User: The target is the Rap1a immunity protein domain-containing protein from Burkholderiales.

Target sequence: MKLARLLLIALLFPIATQAKTGAQLRDDCAAFDEQPNSASISSNMMRMSECLGYIHGVLDVPNLYIVRGADYCAPDGTTRDAALNVAREYIRRPEVAKMTWAGSGSQAVINAMMTKWPCKDTR

Starting antibody Fv, with heavy and light chains each numbered sequentially: VH: QVQLVQSGAEVKKPGASVKVSCKASGYTFTSYYMNWVRQAPGQGLEWMGWIYPGNGDTNYAQKVQGRVTMTADTSTSTAYMDLRSLRSDDTAVYYCARNRGKGPYQFLHAMDVWGQGTTVTVSS VL: DIVMTQTPLSLSVTPGQPASISCKSSQSLSEGDVWNFLYWYLQKPGQPPQLLIYEASERDSGVPDRFSGSGSGTDFTLKISRVEAEDVGIYYCMQSYEFPLTFGQGTKVEIK

Computed backbone of the complex, before any changes:
């Protein structure tokens, strides 16, 4: 039975799914600015899907973690598409390319939300 | 109420050092970037750098790199800016200013709360 | 470094009349249609700067609606629809697109 070798191969490939960096997210989202040819169209479409899927996933997280210290206050009636565009366009800025530590992709999305829609402060 | 209260005026000779303090109150000190901005007499505003008190990370403007150290004491919620090897053109009002955005990596943001300013005079 | 250029450097305005201040940057401060990394501050006499406008056009909390910001790319404008005595001071634009943060040289607004 070769089940153990299959499990080992599967374990090795999931290592590539480590928490996405801001730089990696920015690279994926750059696919929207490219003009792919027949050789690159599948990769381009996959990167666009990863960009949007990642941002969508971050925005779907319940606000338990965000409420504790990283809140944002989108106006009532803000659509999901508007929030996705806010995040996707924020991520193009050069400083996001410098976010190279694990998990910094989700921080870049949260930073976009908090920058666009800061909650009222207690000044 | 969010407040930043700075130390008093300083008069220094060229070559000396100055350490300006900025006491924060009314918010979670460790969760907001603190900037330092100076204004020479009759001149505009010049950004000097920031510190994130939550982890001690700093970023200094190149003009003052090597002469400035920014620190934070989380037990007293106080930020410090130490400028060494003073020159007459360091004469200015020095402001601490909090970034608007809460949390790490909120370093490219508007400064929404400012201290009252600390006048530093460097003269021979 | 991104150079921020304001015009005019000085304004004398009759009370109740409009004022307009231009800020131009040496490179675009915009990303897409929704982001403009441009801010306006007012420094009243003897006071620290105070935030007026963030994201080129959004008024900070408590800022009167006679202040409005506009522009994108490299060209931005602050307008005061009716200047009041309390609006006297020096207006600065600032960019947060990249470090170092840079300010315009300031526009002094005075009442005639």
């Amino acid at each position: 039975m070769k089940l153990a070798r299959l499990l080992l191969i599967a374990l090795l490939f999931p290592i590539a799914t480590q928490a996405k960096t801001g730089a990696q997210l920015r690279d994926d989202c750059a696919a929207f600015d490219e003009q792919p040819n027949s050789a690159s169209i599948s990769s381009n479409m996959m990167r666009m899907s990863e960009c949007l899927g990642y941002i969508h996933g971050v925005l779907d997280v319940p606000n338990l973690y965000i409420v504790r210290g990283a809140d944002y206050c989108a106006p009532d009636g803000t659509t999901r598409d508007a929030a996705l565009n806010v995040a996707r366009e924020y991520i193009r800025r050069p400083e996001v390319a410098k976010m190279t530590w694990a998990g910094s992709g989700s921080q870049a999305v949260i930073n976009a939300m908090m920058t666009k829609w800061p909650c009222k402060d207690t000044r | 109420q969010v407040q930043l209260v700075q130390s008093g005026a300083e008069v220094k000779k060229p070559g000396a050092s100055v350490k300006v303090s900025c006491k924060a109150s009314g918010y979670t000190f460790t969760s907001y970037y603190m900037n330092w901005v100076r204004q020479a007499p009759g001149q505009g505003l010049e950004w000097m750098g920031w510190i994130y008190p939550g982890n001690g990370d700093t970023n200094y403007a190149q003009k003052v790199q090597g002469r400035v150290t920014m620190t934070a004491d989380t037990s007293t919620s106080t930020a410090y800016m130490d400028l060494r090897s003073l020159r007459s053109d360091d004469t200015a009002v020095y402001y601490c200013a909090r970034n608007r955005g809460k949390g790490p990596y909120q370093f490219l943001h508007a400064m929404d709360v400012w201290g009252q300013g600390t006048t530093v005079t460097v003269s021979s | 470094d991104i150079v921020m250029t304001q015009t005019p450097l000085s304004l004398s305005v009759t009370p109740g009349q409009p004022a307009s201040i231009s800020c131009k940057s040496s490179q675009s401060l915009s990303e897409g249609d929704v982001w403009n990394f441009l801010y306006w501050y007012l420094q009243k006499p003897g006071q620290p700067p105070q935030l007026l406008i963030y994201e080129a056009s959004e008024r900070d909390s408590g800022v009167p609606d006679r202040f409005s910001g506009s522009g994108s790319g490299t060209d931005f404008t602050l307008k005061i629809s009716r200047v009041e005595a309390e609006d006297v001071g020096i207006y600065y634009c600032m960019q947060s697109y990249e470090f170092p943060l840079t300010f315009g040289q300031g526009t002094k607004v005075e009442i005639k």

Reply: The structures and changes in binding described here are all predictions, not measurements.

User: What does heavy Y105F do?

Reply: The design is predicted to bind worse than the starting sequence, which remains the parent. The replacement removes a hydroxyl from CDR-H3 and keeps the ring. Neither version is placed reliably on the target, so contacts cannot explain the loss.

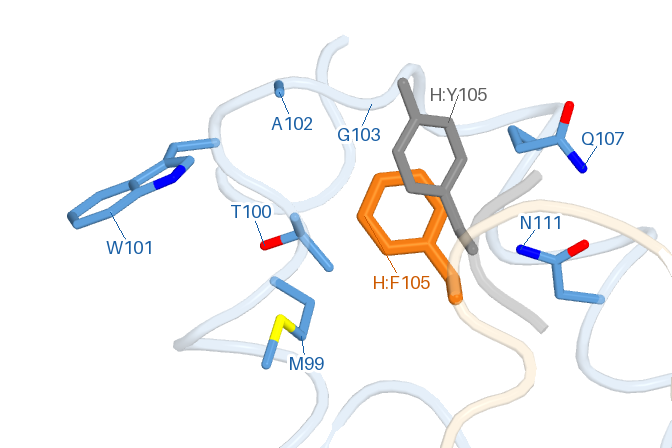
Heavy Y105F near target W101, Q107 and N111, with the old side chain gray, the new one orange and target residues blue. Only one of the repeated predictions is pictured each time, with dashes for its possible hydrogen bonds; some don't hold up in repeat predictions, and the text doesn't count them.

User: What about heavy R98Y with light D33E/W35Y?

Reply: Predicted binding is worse again, and the parent sequence stays. CDR-H3 loses a positive charge, while CDR-L1 gets a longer acid and a smaller aromatic ring. The pose is still uncertain, and no single replacement can be blamed.

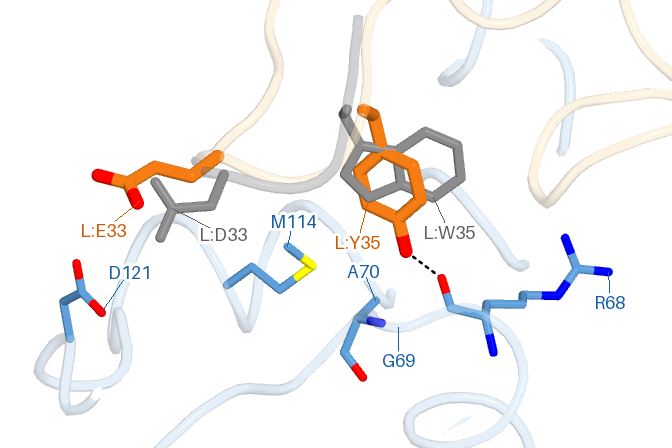
Light D33E/W35Y with target R68, G69, A70, M114 and D121, the old binder overlaid on the new pose.

User: And heavy Q106L/V113E with light Y97V?

Reply: This design is also predicted to bind worse and is dropped. CDR-H3 trades an amide for a hydrophobic group and gains an acid, and CDR-L3 loses a ring. There is no dependable interface to interpret.

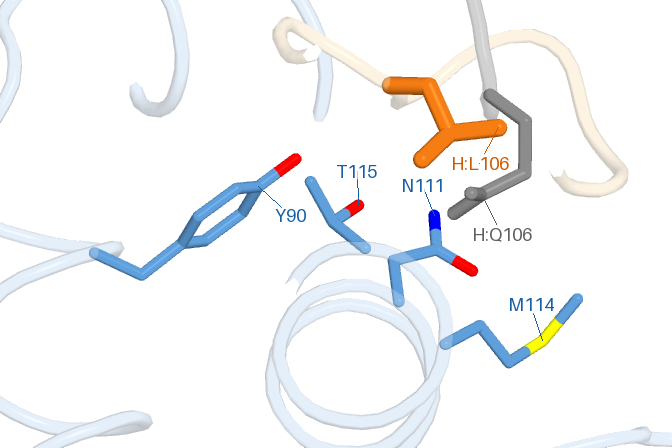
Heavy Q106L with target Y90, N111, M114 and T115.

User: How does heavy F107P with light F37H fare?

Reply: It is expected to bind worse, leaving the parent sequence unchanged. Two phenylalanines give way to a rigid proline in CDR-H3 and a more polar histidine in CDR-L1, but where the antibody sits remains unresolved.

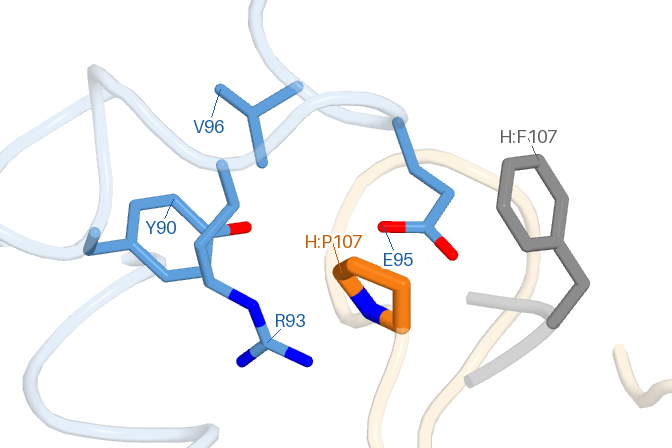
Heavy F107P with target Y90, R93, E95 and V96, the old binder overlaid on the new pose.

User: What happens with heavy R100I and light E98D?

Reply: The design is predicted to bind far better and becomes the parent sequence. A credible pose now appears, with heavy I100 in CDR-H3 resting against target P118. Light D98 in CDR-L3 makes no consistent target contact. A compact hydrophobic side chain plausibly suits the proline ring better than a long, charged arginine, though the effects of the two replacements cannot be separated.

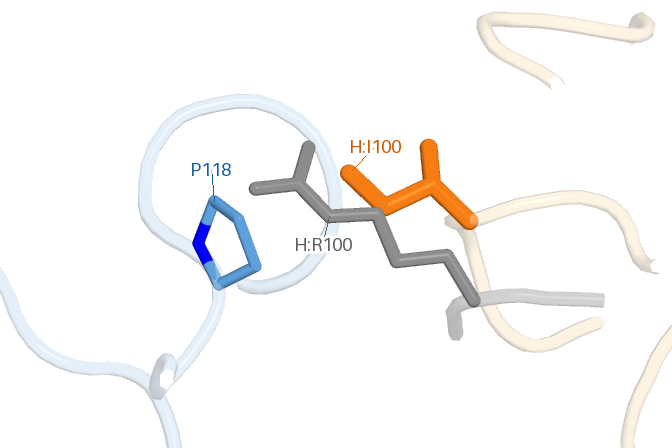
Heavy R100I with target P118.

User: What does heavy P104Y do?

Reply: It is predicted to bind worse, so proline stays. Heavy P104 grazes target Q107 and N111, whereas tyrosine finds no lasting partner, although heavy Q106 gains contact with target T115. The proline may matter more for shaping CDR-H3 than for touching the target.

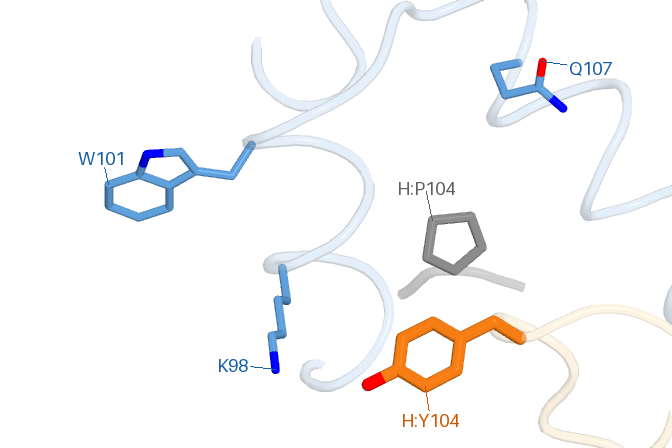
Heavy P104Y with target K98, W101 and Q107.

User: And light D33G?

Reply: Predicted binding is better, and this becomes the parent sequence. Light D33 in CDR-L1 makes a backbone hydrogen bond to target E89, but also brings two negative charges together. Glycine has no stable contact there. Light V34 loses its own backbone bond to target E89, while heavy F107 gains contact with target T115. Relief of the repulsion may outweigh the lost bonds.

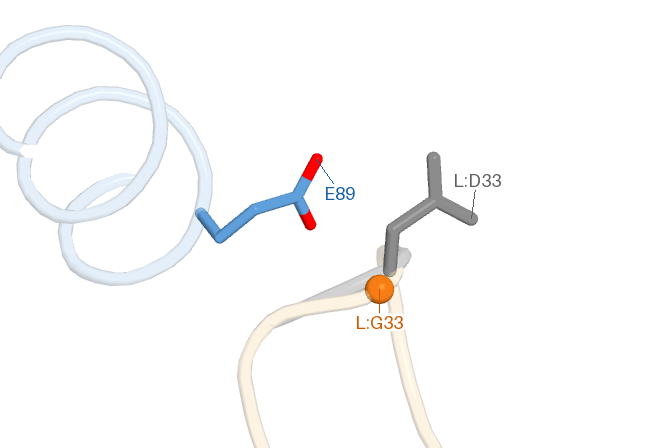
Light D33G with target E89.

User: What about heavy F107P with light E31L/G33D?

Reply: This design is predicted to bind better, and all three replacements carry forward. Light E31 forms a salt bridge with target R93 but lies near the acidic target E89. Leucine instead nestles against target E89, R92 and R93, probably using their hydrocarbon stems while avoiding repulsion. The restored light D33 has no persistent contact, so its earlier charge conflict seems absent.

Heavy F107 lies against target Y90, R93 and T115, while proline only brushes target E95, but neighboring heavy L108 gains a backbone hydrogen bond to target R93. No replacement earns the credit alone, and heavy F107P also appears in an earlier design predicted to bind worse.

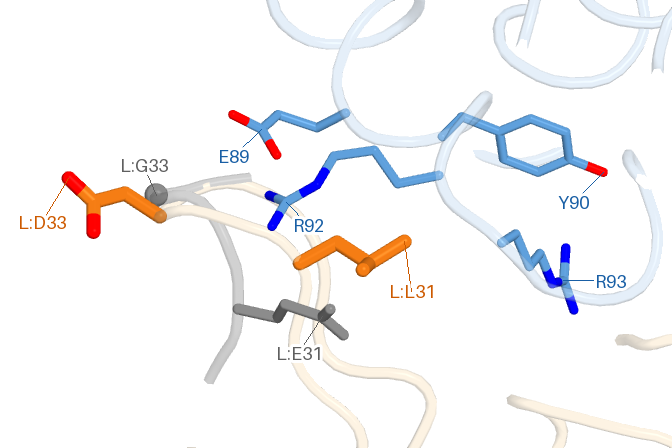
Light E31L/G33D with target E89, Y90, R92 and R93.

User: How does heavy Q106T fare?

Reply: It is predicted to bind better and gives the new parent sequence. Threonine keeps glutamine's contacts with target N111 and M114 but lacks its hydrogen bond to target T115. The contacts do not explain the gain, though a shorter, branched side chain may be easier to hold in place.

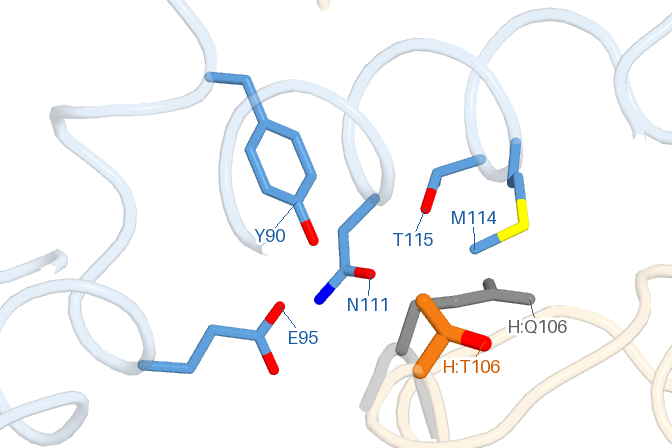
Heavy Q106T with target Y90, E95, N111, M114 and T115.

User: What does light S30E do?

Reply: Binding is predicted to be far worse, so serine stays. Neither residue steadily touches the target, but light F37 loses its contact with target Y90. The added charge may disturb CDR-L1 indirectly.

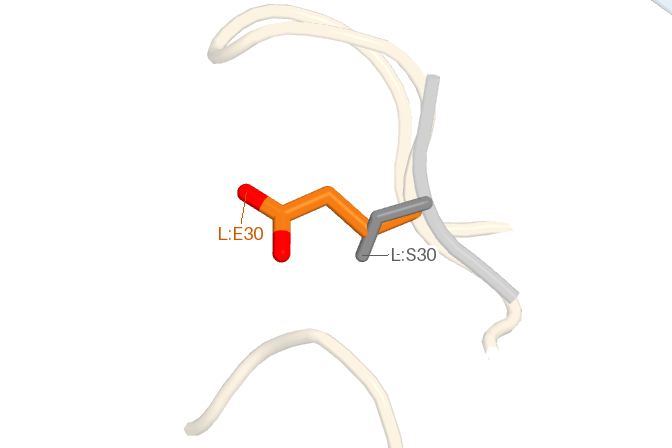
Light S30E, with no target residue close enough to draw.

User: And light D60E?

Reply: The design is predicted to bind about as well as the parent sequence, which is retained. Either acid in CDR-L2 forms a salt bridge with target K120, suggesting that both lengths fit. Elsewhere, heavy Y27 and T28 lose contact with target D121, and heavy I100 with target K120, at no evident net cost.

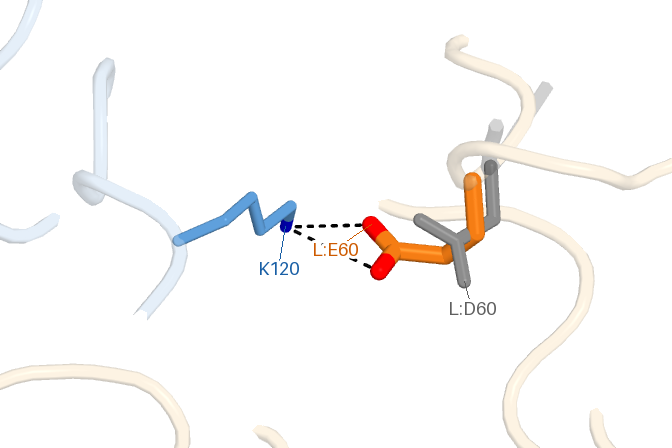
Light D60E with target K120.

User: What happens with heavy T28S/T106H and light Y97D?

Reply: This combination is predicted to bind far worse and is set aside. In CDR-H1, heavy S28 lacks threonine's backbone hydrogen bond to target D121. Heavy H106 keeps contact with target N111 and trades target M114 for T115, to which it hydrogen bonds. Light Y97 rests on target P94, whereas aspartate only skims target R93 and E95.

Heavy Y27, heavy I100 and light L31 also lose contact with target D121, K120 and Y90, respectively. Removing an aromatic ring from a proline surface could be costly, but that replacement is not isolated.

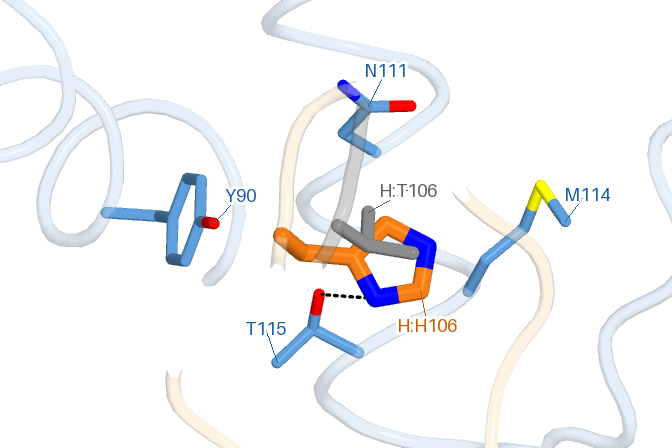
Heavy T106H with target Y90, N111, M114 and T115.

User: What about heavy G101V?

Reply: Predicted binding is essentially unchanged, and the parent sequence keeps glycine. Glycine just reaches target P118, while valine leans on target M114. Heavy V2 and D112 gain contact with target R123, and heavy H109 hydrogen bonds to target T115. However, heavy Y27 and T28 let go of target D121, and heavy I100 of target K120, so the gains and losses may cancel.

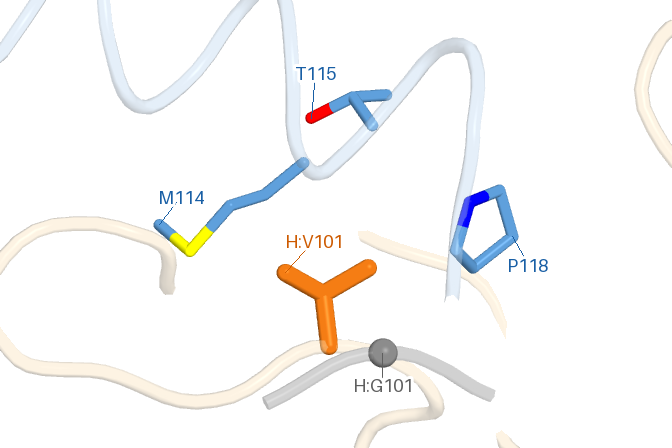
Heavy G101V with target M114, T115 and P118.

User: How does heavy K102N with light F37D fare?

Reply: It is predicted to bind far worse and is not kept. In the parent sequence, heavy K102 has only glancing contact with target M114 and D121, while light F37 sits against target Y90 and R93. With both replaced, the antibody can no longer be placed reliably. Swapping that ring for an acid is a plausible cause, but the lost lysine may contribute.

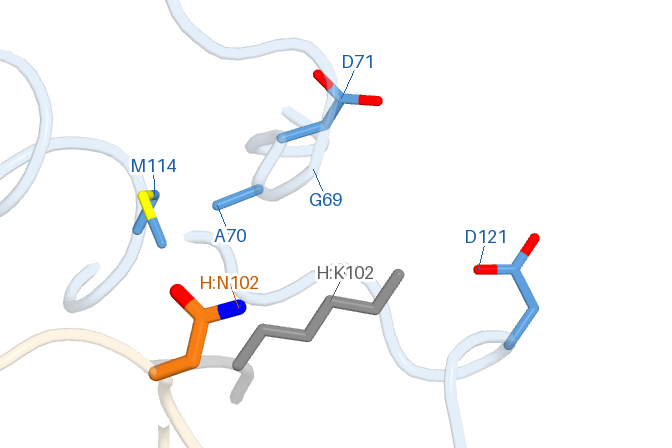
Heavy K102N with target G69, A70, D71, M114 and D121.

User: And heavy Y27F/L108F?

Reply: The design is predicted to bind worse, so the parent sequence stands. Heavy position 27 contacts target D121 with or without its hydroxyl. Heavy F108 keeps leucine's contact with target E95 but loses both the packing and the backbone hydrogen bond at target R93. This suggests the larger ring fits poorly, though neither replacement is tested alone.

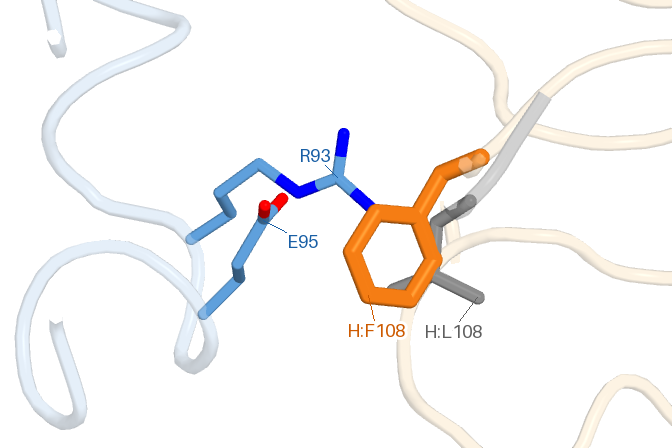
Heavy L108F with target R93 and E95.

User: Which design is best overall?

Reply: The one carrying heavy R100I/Q106T/F107P and light E31L/E98D. It is predicted to bind far better than the start, with moderate confidence in the modelled interface.

Its sequence: VH: QVQLVQSGAEVKKPGASVKVSCKASGYTFTSYYMNWVRQAPGQGLEWMGWIYPGNGDTNYAQKVQGRVTMTADTSTSTAYMDLRSLRSDDTAVYYCARNIGKGPYTPLHAMDVWGQGTTVTVSS VL: DIVMTQTPLSLSVTPGQPASISCKSSQSLSLGDVWNFLYWYLQKPGQPPQLLIYEASERDSGVPDRFSGSGSGTDFTLKISRVEAEDVGIYYCMQSYDFPLTFGQGTKVEIK

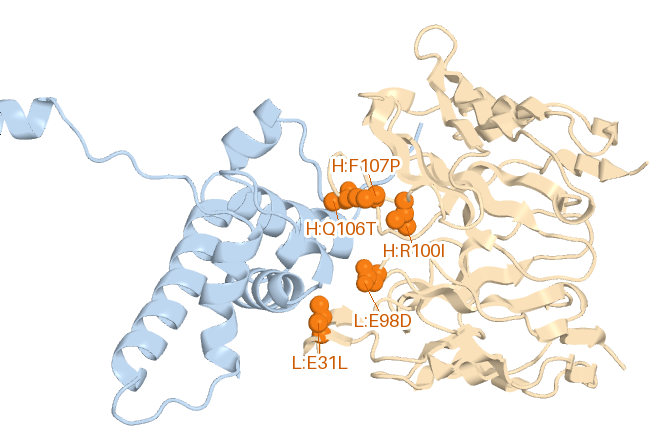
The whole final complex, with the target pale blue, the binder pale orange and side chains that differ from the start as orange spheres.

User: What does this target want from a binder?

Reply: The predictions favor hydrophobic and aromatic light-chain residues around target E89, Y90 and R93. Light L31, V34, W35 and F37 cover this patch, with W35 also reaching target V86, A112, T115 and K116, and light Y97 lies on target P94. Backbone hydrogen bonds join light G32 to target E89, and both light S96 and heavy L108 to target R93. An acid at light 60 pairs with target K120.

On the heavy chain, they favor hydrophobic I100 against target P118 and K120, compact T106 against target N111 and M114, proline at 104 and probably leucine at 108. The rings of heavy Y105 and H109 meet target W101 and T115, respectively, while heavy Y27, T28 and Y32 gather at target D121.

They disfavor acids crowding target E89, glutamate at light 30 and tyrosine at heavy 104. Acids in place of light F37 or Y97 also look unfavorable, though that evidence comes only from combined replacements.